Designing a minibinder against a FeoA-like protein

The target is a ferrous iron transporter FeoA-like domain-containing protein from Bacillota: MSLCDLKLGEKAIIKYIDGDDKLAKRLLALGCIEGTEIQFKGVAPLGDPIIVNLRGFDLAIRKKDAKNIFLSV

The starting design is a minibinder of 92 residues: MSLDEEIKEFALLQLRVLLHQKVDAARVQRRAKGSKEAAYRFLEDQAKKIIRKYSSVVFNNTGSKRLAREVYDKLMENAEETILEVLKEVLQ

Modelled complex:
Amino acid sequence: MSLCDLKLGEKAIIKYIDGDDKLAKRLLALGCIEGTEIQFKGVAPLGDPIIVNLRGFDLAIRKKDAKNIFLSV
Amino acid sequence: MSLDEEIKEFALLQLRVLLHQKVDAARVQRRAKGSKEAAYRFLEDQAKKIIRKYSSVVFNNTGSKRLAREVYDKLMENAEETILEVLKEVLQ
């Protein structure tokens, strides 16, 4: 299950990030790592990027990147 | 592209996307105050809040004052262009 599969208002825990090192490092700089709780908050008007909340702040993530963020059940 | 440049480009995405979420609220400000200047000032306030929060998060997670300052500066130098872009949508 990836971040793209989360539904509006649902929460999940990041299990791992699969993708190039740059994606993982960008997200690490924001504290977005394994064990972080993430909540789907919405989408931009054109349906991409998605908007999520991490530890109290909103973050826009492109769907192409969100496909590589894998969640625990 | 270096990790620092990746983080700054990601920050620009945040500013643009999150400020565009404020279009409806900015329209309320315009209508309530009767001027586009009120919408501009509202968007400017929102942009500064986004910039300060994002810079703070970068510092808290990296420990780098230099990187946090570079992110802050990058966002601030792009802020007016982003505000005007969103304001254009408000006025439609």
């Amino acid at each position: 299950m990836s971040l793209c599969d989360l539904k509006l208002g649902e929460k999940a825990i990041i299990k791992y990030i699969d993708g190039d090192d740059k994606l993982a490092k960008r997200l690490l700089a924001l504290g977005c790592i394994e064990g972080t709780e993430i909540q789907f908050k919405g989408v931009a008007p054109l349906g991409d990027p998605i908007i999520v909340n991490l530890r109290g702040f909103d973050l826009a993530i492109r769907k192409k990147d969100a496909k590589n963020i894998f969640l625990s059940v | 592209m270096s990790l620092d440049e990746e983080i700054k480009e990601f920050a620009l995405l945040q500013l643009r996307v999150l400020l565009h979420q404020k279009v409806d609220a900015a329209r309320v400000q315009r209508r309530a105050k009767g001027s586009k200047e009120a919408a501009y000032r509202f968007l400017e306030d929102q942009a500064k809040k986004i910039i300060r929060k994002y810079s703070s998060v970068v510092f808290n997670n990296t420990g780098s004052k230099r990187l946090a300052r570079e992110v802050y500066d990058k966002l601030m130098e792009n802020a007016e262009e982003t505000i005007l872009e969103v304001l254009k949508e408000v006025l439609q």

The site combines a target helix, bearing Lys22, Lys25, Arg26, Ala29 and Leu30, with a strand from Phe57 to Ala60 and nearby Pro49, Ile51 and Arg62. The binder's first helix spans both elements, while its second covers target Ala29, Leu30 and Phe57. All structures and binding outcomes here come from computation rather than experiment. Each round mutates the current lead, the best binder so far.

1. The first round combines Phe10Met and Asn61Ala. In the first helix, Phe10 touches target Arg26, Leu30 and Leu59; in the second, Asn61 touches target Ala29 and Leu30 and hydrogen-bonds to Arg55. The variant's predicted affinity, compared with that of the starting design, is much higher. On the target, Met10 retains Arg26 and Leu30, and Ala61 only Ala29. Flexible methionine may fit better than a rigid ring, although this round cannot separate the mutations. Both are carried forward.

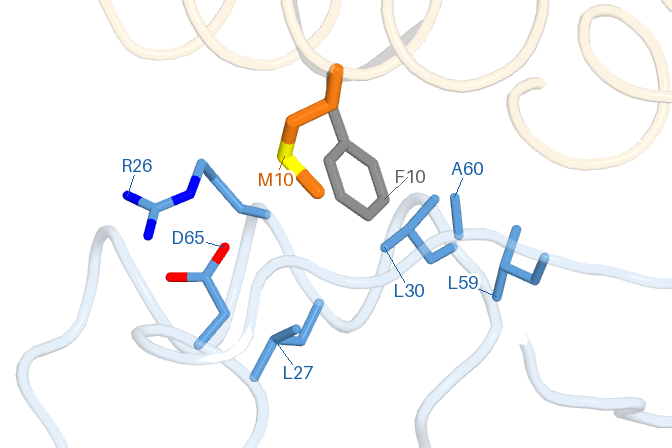
Phe10Met near target Arg26, Leu30 and Leu59, with the old side chain gray, the new one orange and target residues blue. Dashes in these pictures mark polar contacts in a single prediction; some don't hold up in repeat predictions, and the text doesn't count them.

2. Val57Asp changes a second-helix residue that rests against target Leu30 and Phe57. The predicted effect is a large impairment. The variant cannot be placed reliably on the target, plausibly because burying a charge against these nonpolar side chains is costly. Val57 stays.

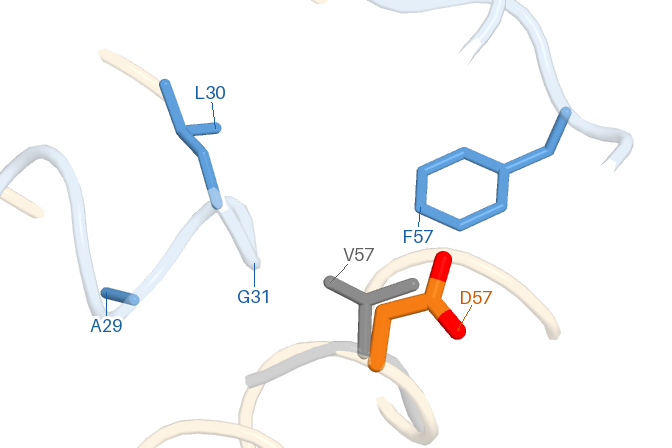
Val57Asp, overlaid on the earlier design's pose, near target Leu30 and Phe57.

3. Ser2His and Leu13Lys come together. Ser2, in the opening loop, grazes target Lys22, while Leu13, in the first helix, meets target Pro49 and Arg62. The variant is predicted to bind much less strongly. No dependable arrangement emerges. Lysine may be repelled by target Arg62, but either mutation could be responsible, and both are dropped.

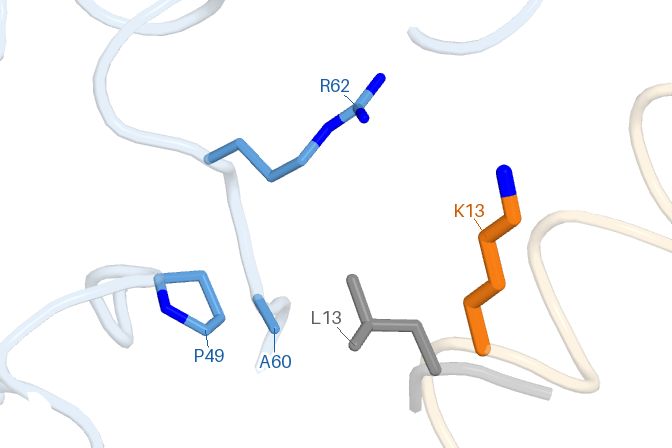
Leu13Lys beside target Pro49, Ala60 and Arg62.

4. Gln14Val replaces a first-helix residue that touches target Ala60 and hydrogen-bonds to its backbone. Compared with the current lead, modelled affinity is much lower. The binder's placement becomes uncertain. Valine's side chain cannot form hydrogen bonds, so an anchor to the strand is probably lost. Gln14 remains.

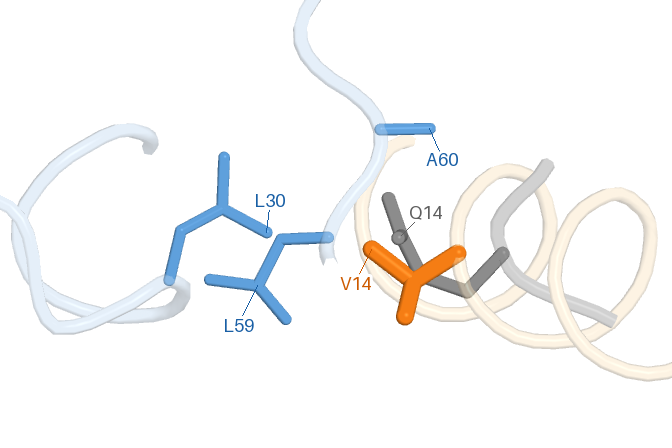
Gln14Val near target Leu30, Leu59 and Ala60.

5. Leu18Val shortens a first-helix side chain lying against target Asp58. The computed result is a large impairment. Val18 only brushes the aspartate, suggesting that leucine's extra reach matters here. Leucine, which also favors a helix more than valine does, is kept.

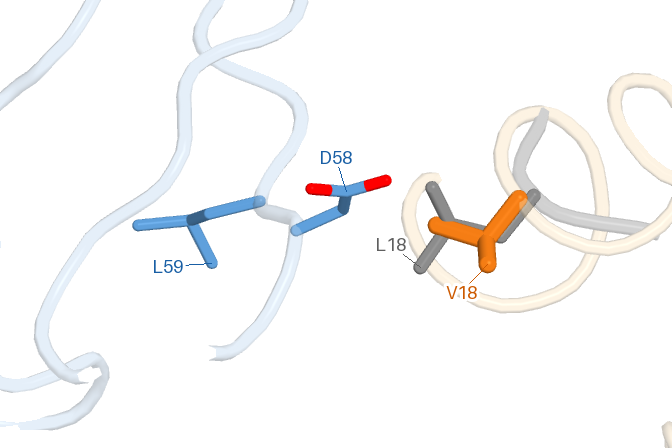
Leu18Val beside target Asp58 and Leu59.

6. Leu13Asn alters the contact with target Pro49 and Arg62, this time alone. The variant is expected to bind much less strongly and is set aside. It has no convincing bound arrangement. Asparagine is close to leucine in size but polar, so the position seems to need a nonpolar surface against the proline ring and the arginine's carbon chain.

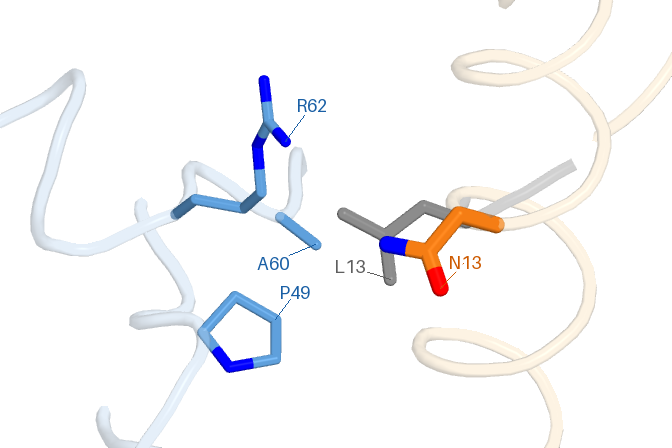
Leu13Asn near target Pro49, Ala60 and Arg62.

7. Leu18Tyr puts an aromatic ring where leucine meets target Asp58. Predicted affinity is far below that of the current lead. Tyr18 makes no lasting target contact, binder Gln21 shifts from target Ile51 to Ala44, and the binder's own Lys22 forms a salt bridge with target Asp58. The new pairing apparently cannot replace the fit of leucine, which stays.

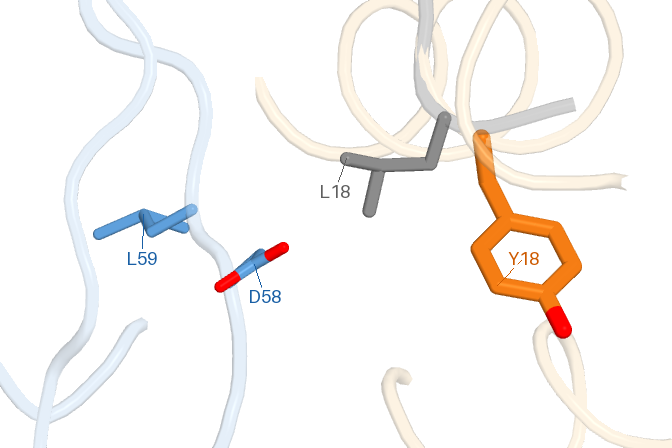
Leu18Tyr beside target Asp58 and Leu59.

8. Ala61Asn restores the original residue where alanine touches target Ala29. The predicted effect is an improvement, and the variant becomes the current lead. Asn61 touches the same alanine, so the contacts do not explain the gain, though an amide could suit the nearby backbone. The design now differs from the start only by Phe10Met, which isolates that mutation as the source of the first round's gain.

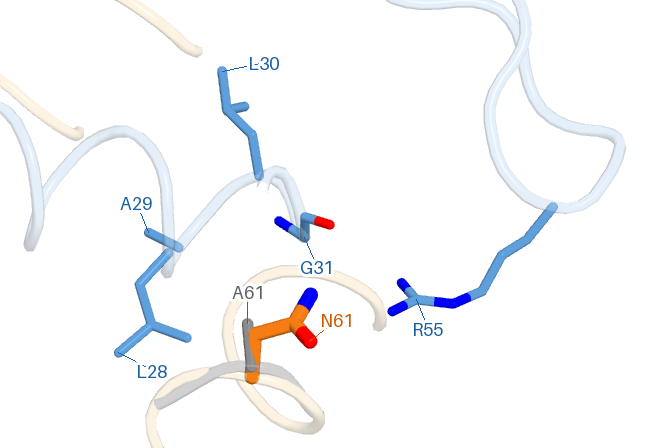
Ala61Asn near target Ala29, Leu30 and Arg55.

9. Gln14Tyr and Tyr54Trp enlarge a residue in each helix. Gln14 hydrogen-bonds to the backbone of target Ala60, and Tyr54 leans on target Phe57. The variant is predicted to bind much less strongly and is discarded. Its position on the target is unresolved. Loss of the glutamine's bond would agree with round 4, but crowding by tryptophan may also contribute.

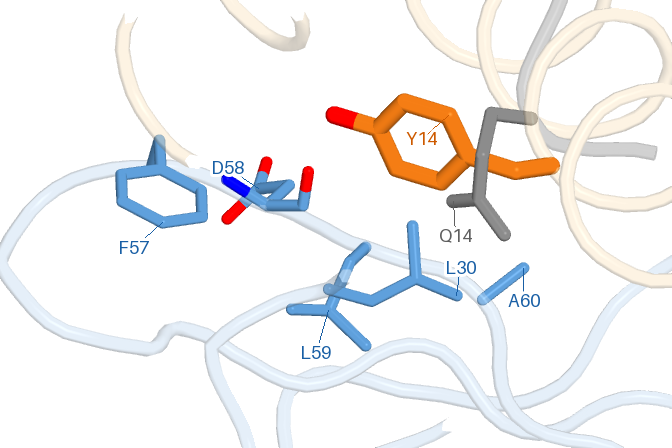
Gln14Tyr near target Leu30 and the stretch from Phe57 to Ala60.

10. Ser2Leu makes a loop residue that grazes target Lys22 larger and nonpolar. Computed affinity, compared with that of the current lead, is about the same. Leu2 also just skims the lysine, so its added surface probably goes unused. Ser2 is retained.

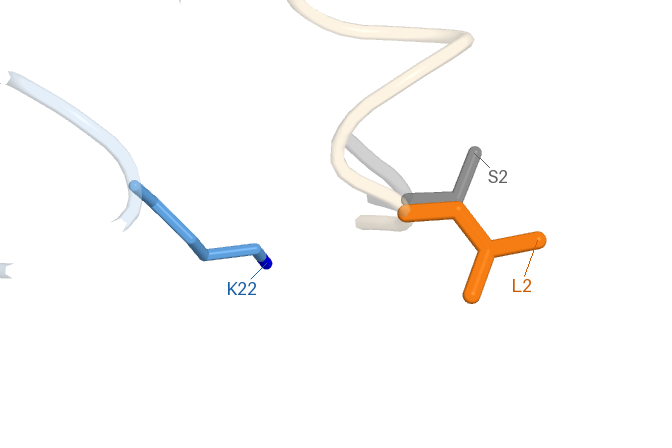
Ser2Leu beside target Lys22.

11. Leu3Met changes the start of the first helix, where leucine contacts target Lys22, Lys25 and Arg26. The modelled effect is an impairment. Met3 keeps the lysines but loses the arginine, while binder Glu6 shifts its packing from target Lys22 to Arg26. Branched leucine may fill this space better, and it stays.

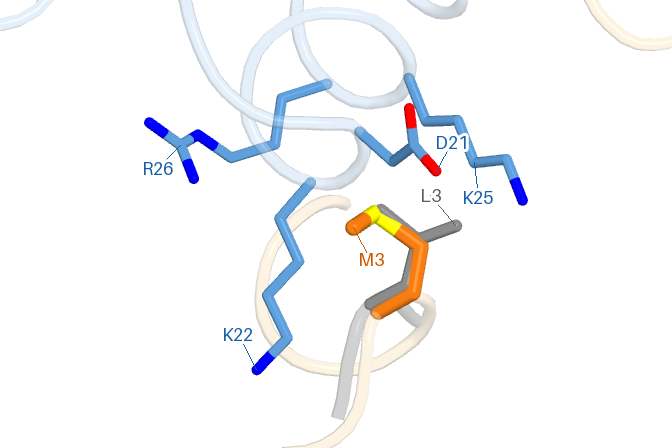
Leu3Met near target Lys22, Lys25 and Arg26.

12. Ile7Ala trims a first-helix residue that sits against target Arg26 and Ala29. The variant is expected to bind much less strongly. Ala7 holds no stable contact. Target Lys22 also loses its hydrogen bond with binder Met1 and its salt bridge with binder Glu6, and binder Leu3 leaves target Arg26. Isoleucine seems to seat this whole end of the helix and is kept.

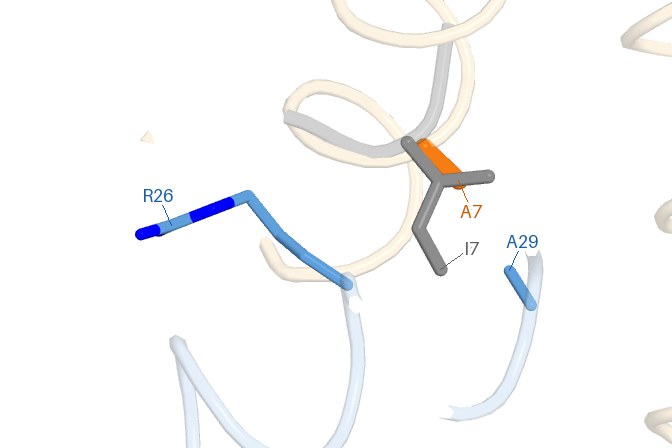
Ile7Ala beside target Arg26 and Ala29.

13. Leu3Asp places a negative charge where leucine touches target Lys22, Lys25 and Arg26. Predicted affinity is lower than that of the current lead. Asp3 forms a salt bridge with target Lys25 but loses the other two neighbors. An exposed charge pair probably repays less than leucine's contact with these long side chains, and Leu3 remains.

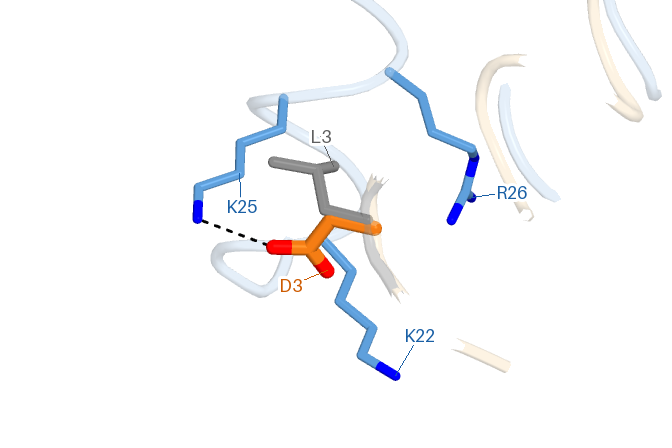
Leu3Asp near target Lys22, Lys25 and Arg26.

14. Val57Leu lengthens the side chain facing target Leu30 and Phe57. The computed effect is an improvement, making this the current lead. Leu57 keeps both partners. Target Arg26 gains packing from binder Glu6 and loses it from binder Leu3, while binder Gln21 and Tyr54 leave target Ile51 and Phe57, respectively. These shifts do not clearly explain the gain; leucine may fill the nonpolar patch more fully or stabilize its own helix.

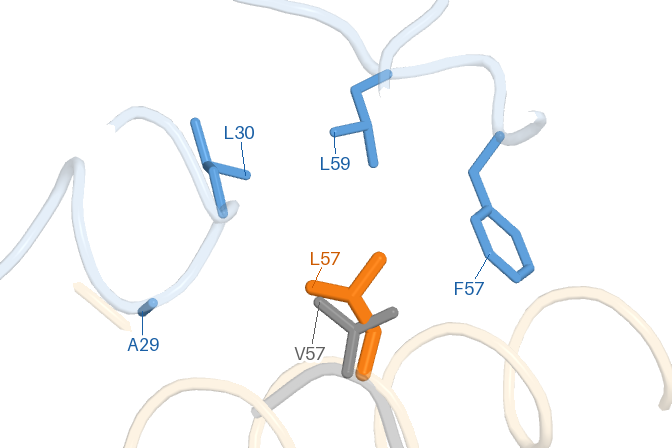
Val57Leu near target Leu30, Phe57 and Leu59.

15. Leu3Trp introduces a bulky ring system where leucine now touches target Lys22 and Lys25. The variant is predicted to bind much less strongly. Trp3 retains only target Lys25, and binder Ile7 loses target Arg26, although binder Gln21 regains target Ile51. Tryptophan may nudge the helix out of position, and it is not adopted.

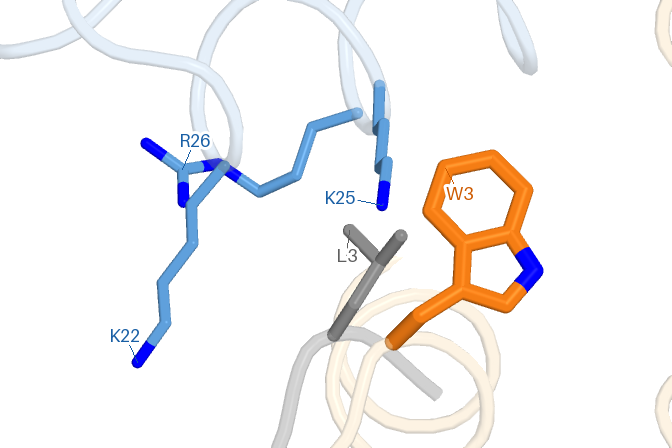
Leu3Trp near target Lys22, Lys25 and Arg26.

16. Leu18Ala reduces the side chain against target Asp58 to a methyl group. Compared with the current lead, modelled affinity is lower. Ala18 has no persistent target contact. As with valine and tyrosine, weakened packing against the aspartate is the likely cost, and Leu18 stays.

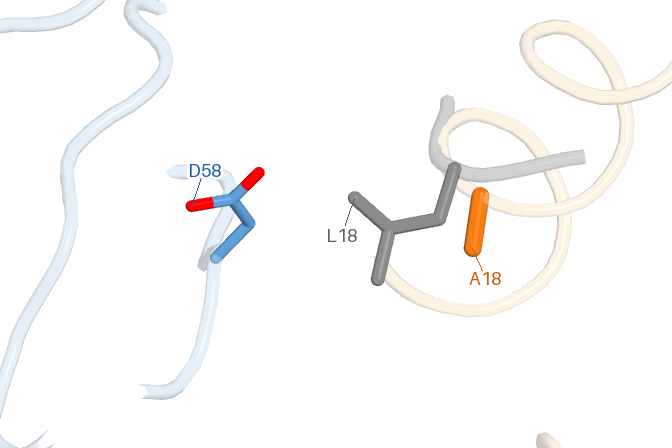
Leu18Ala beside target Asp58.

17. Ser2Val adds a branched side chain where serine lightly touches target Lys22. The predicted effect is an impairment. Val2 remains at the fringe, while binder Glu6 loses packing against that lysine and binder Gln21 regains target Ile51. Since leucine is tolerated here, branching close to the backbone may be what disturbs the loop. Ser2 is kept.

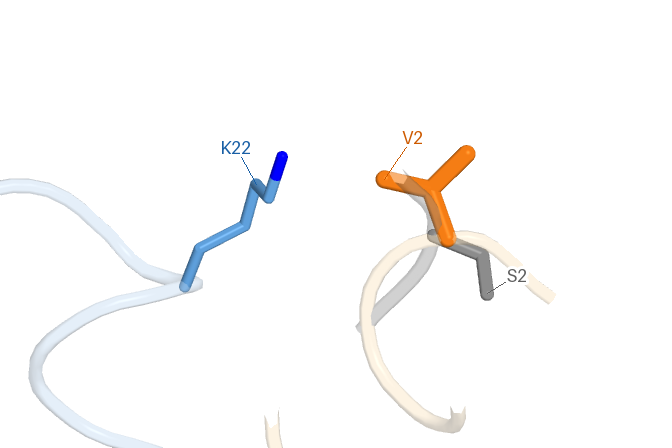
Ser2Val beside target Lys22.

The best design comes from round 14 and carries Phe10Met and Val57Leu: MSLDEEIKEMALLQLRVLLHQKVDAARVQRRAKGSKEAAYRFLEDQAKKIIRKYSSLVFNNTGSKRLAREVYDKLMENAEETILEVLKEVLQ

It is predicted to bind much better than the start, and its interface is modelled with confidence.

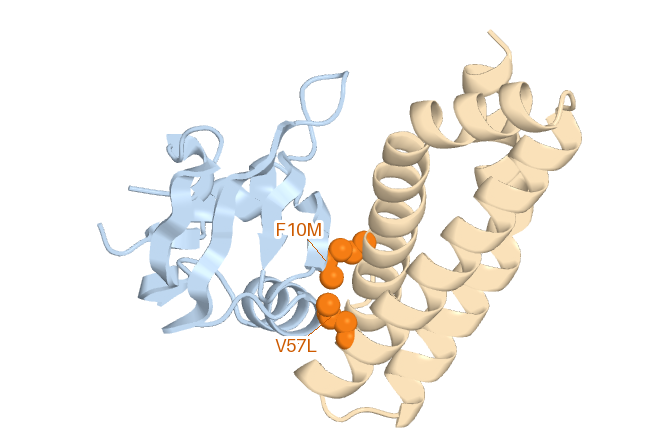
The final complex, with the target pale blue, the binder pale orange and the Phe10Met and Val57Leu side chains as orange spheres.

The predictions favor medium-sized nonpolar side chains across this site. Around target Leu30, they prefer methionine to phenylalanine at binder position 10, and leucine to valine at position 57. Binder Leu3 and Ile7 lie along the target's basic helix, where binder Glu6 supplies salt bridges. Binder Leu13 covers target Pro49 and Arg62, and binder Leu18 reaches target Asp58, so even charged target residues offer useful packing surfaces.

Amides are favored where the target's backbone is available: in the final model, binder Gln14 hydrogen-bonds to target Ala60, and binder Asn61 to target Ala29 and Leu30. In the binder, the predictions disfavor aspartate at 3 or 57, a polar residue at 13, loss of the amide at 14 or 61, shorter side chains at 7 or 18, aromatic bulk at 3 or 18, methionine at 3 and valine at 2.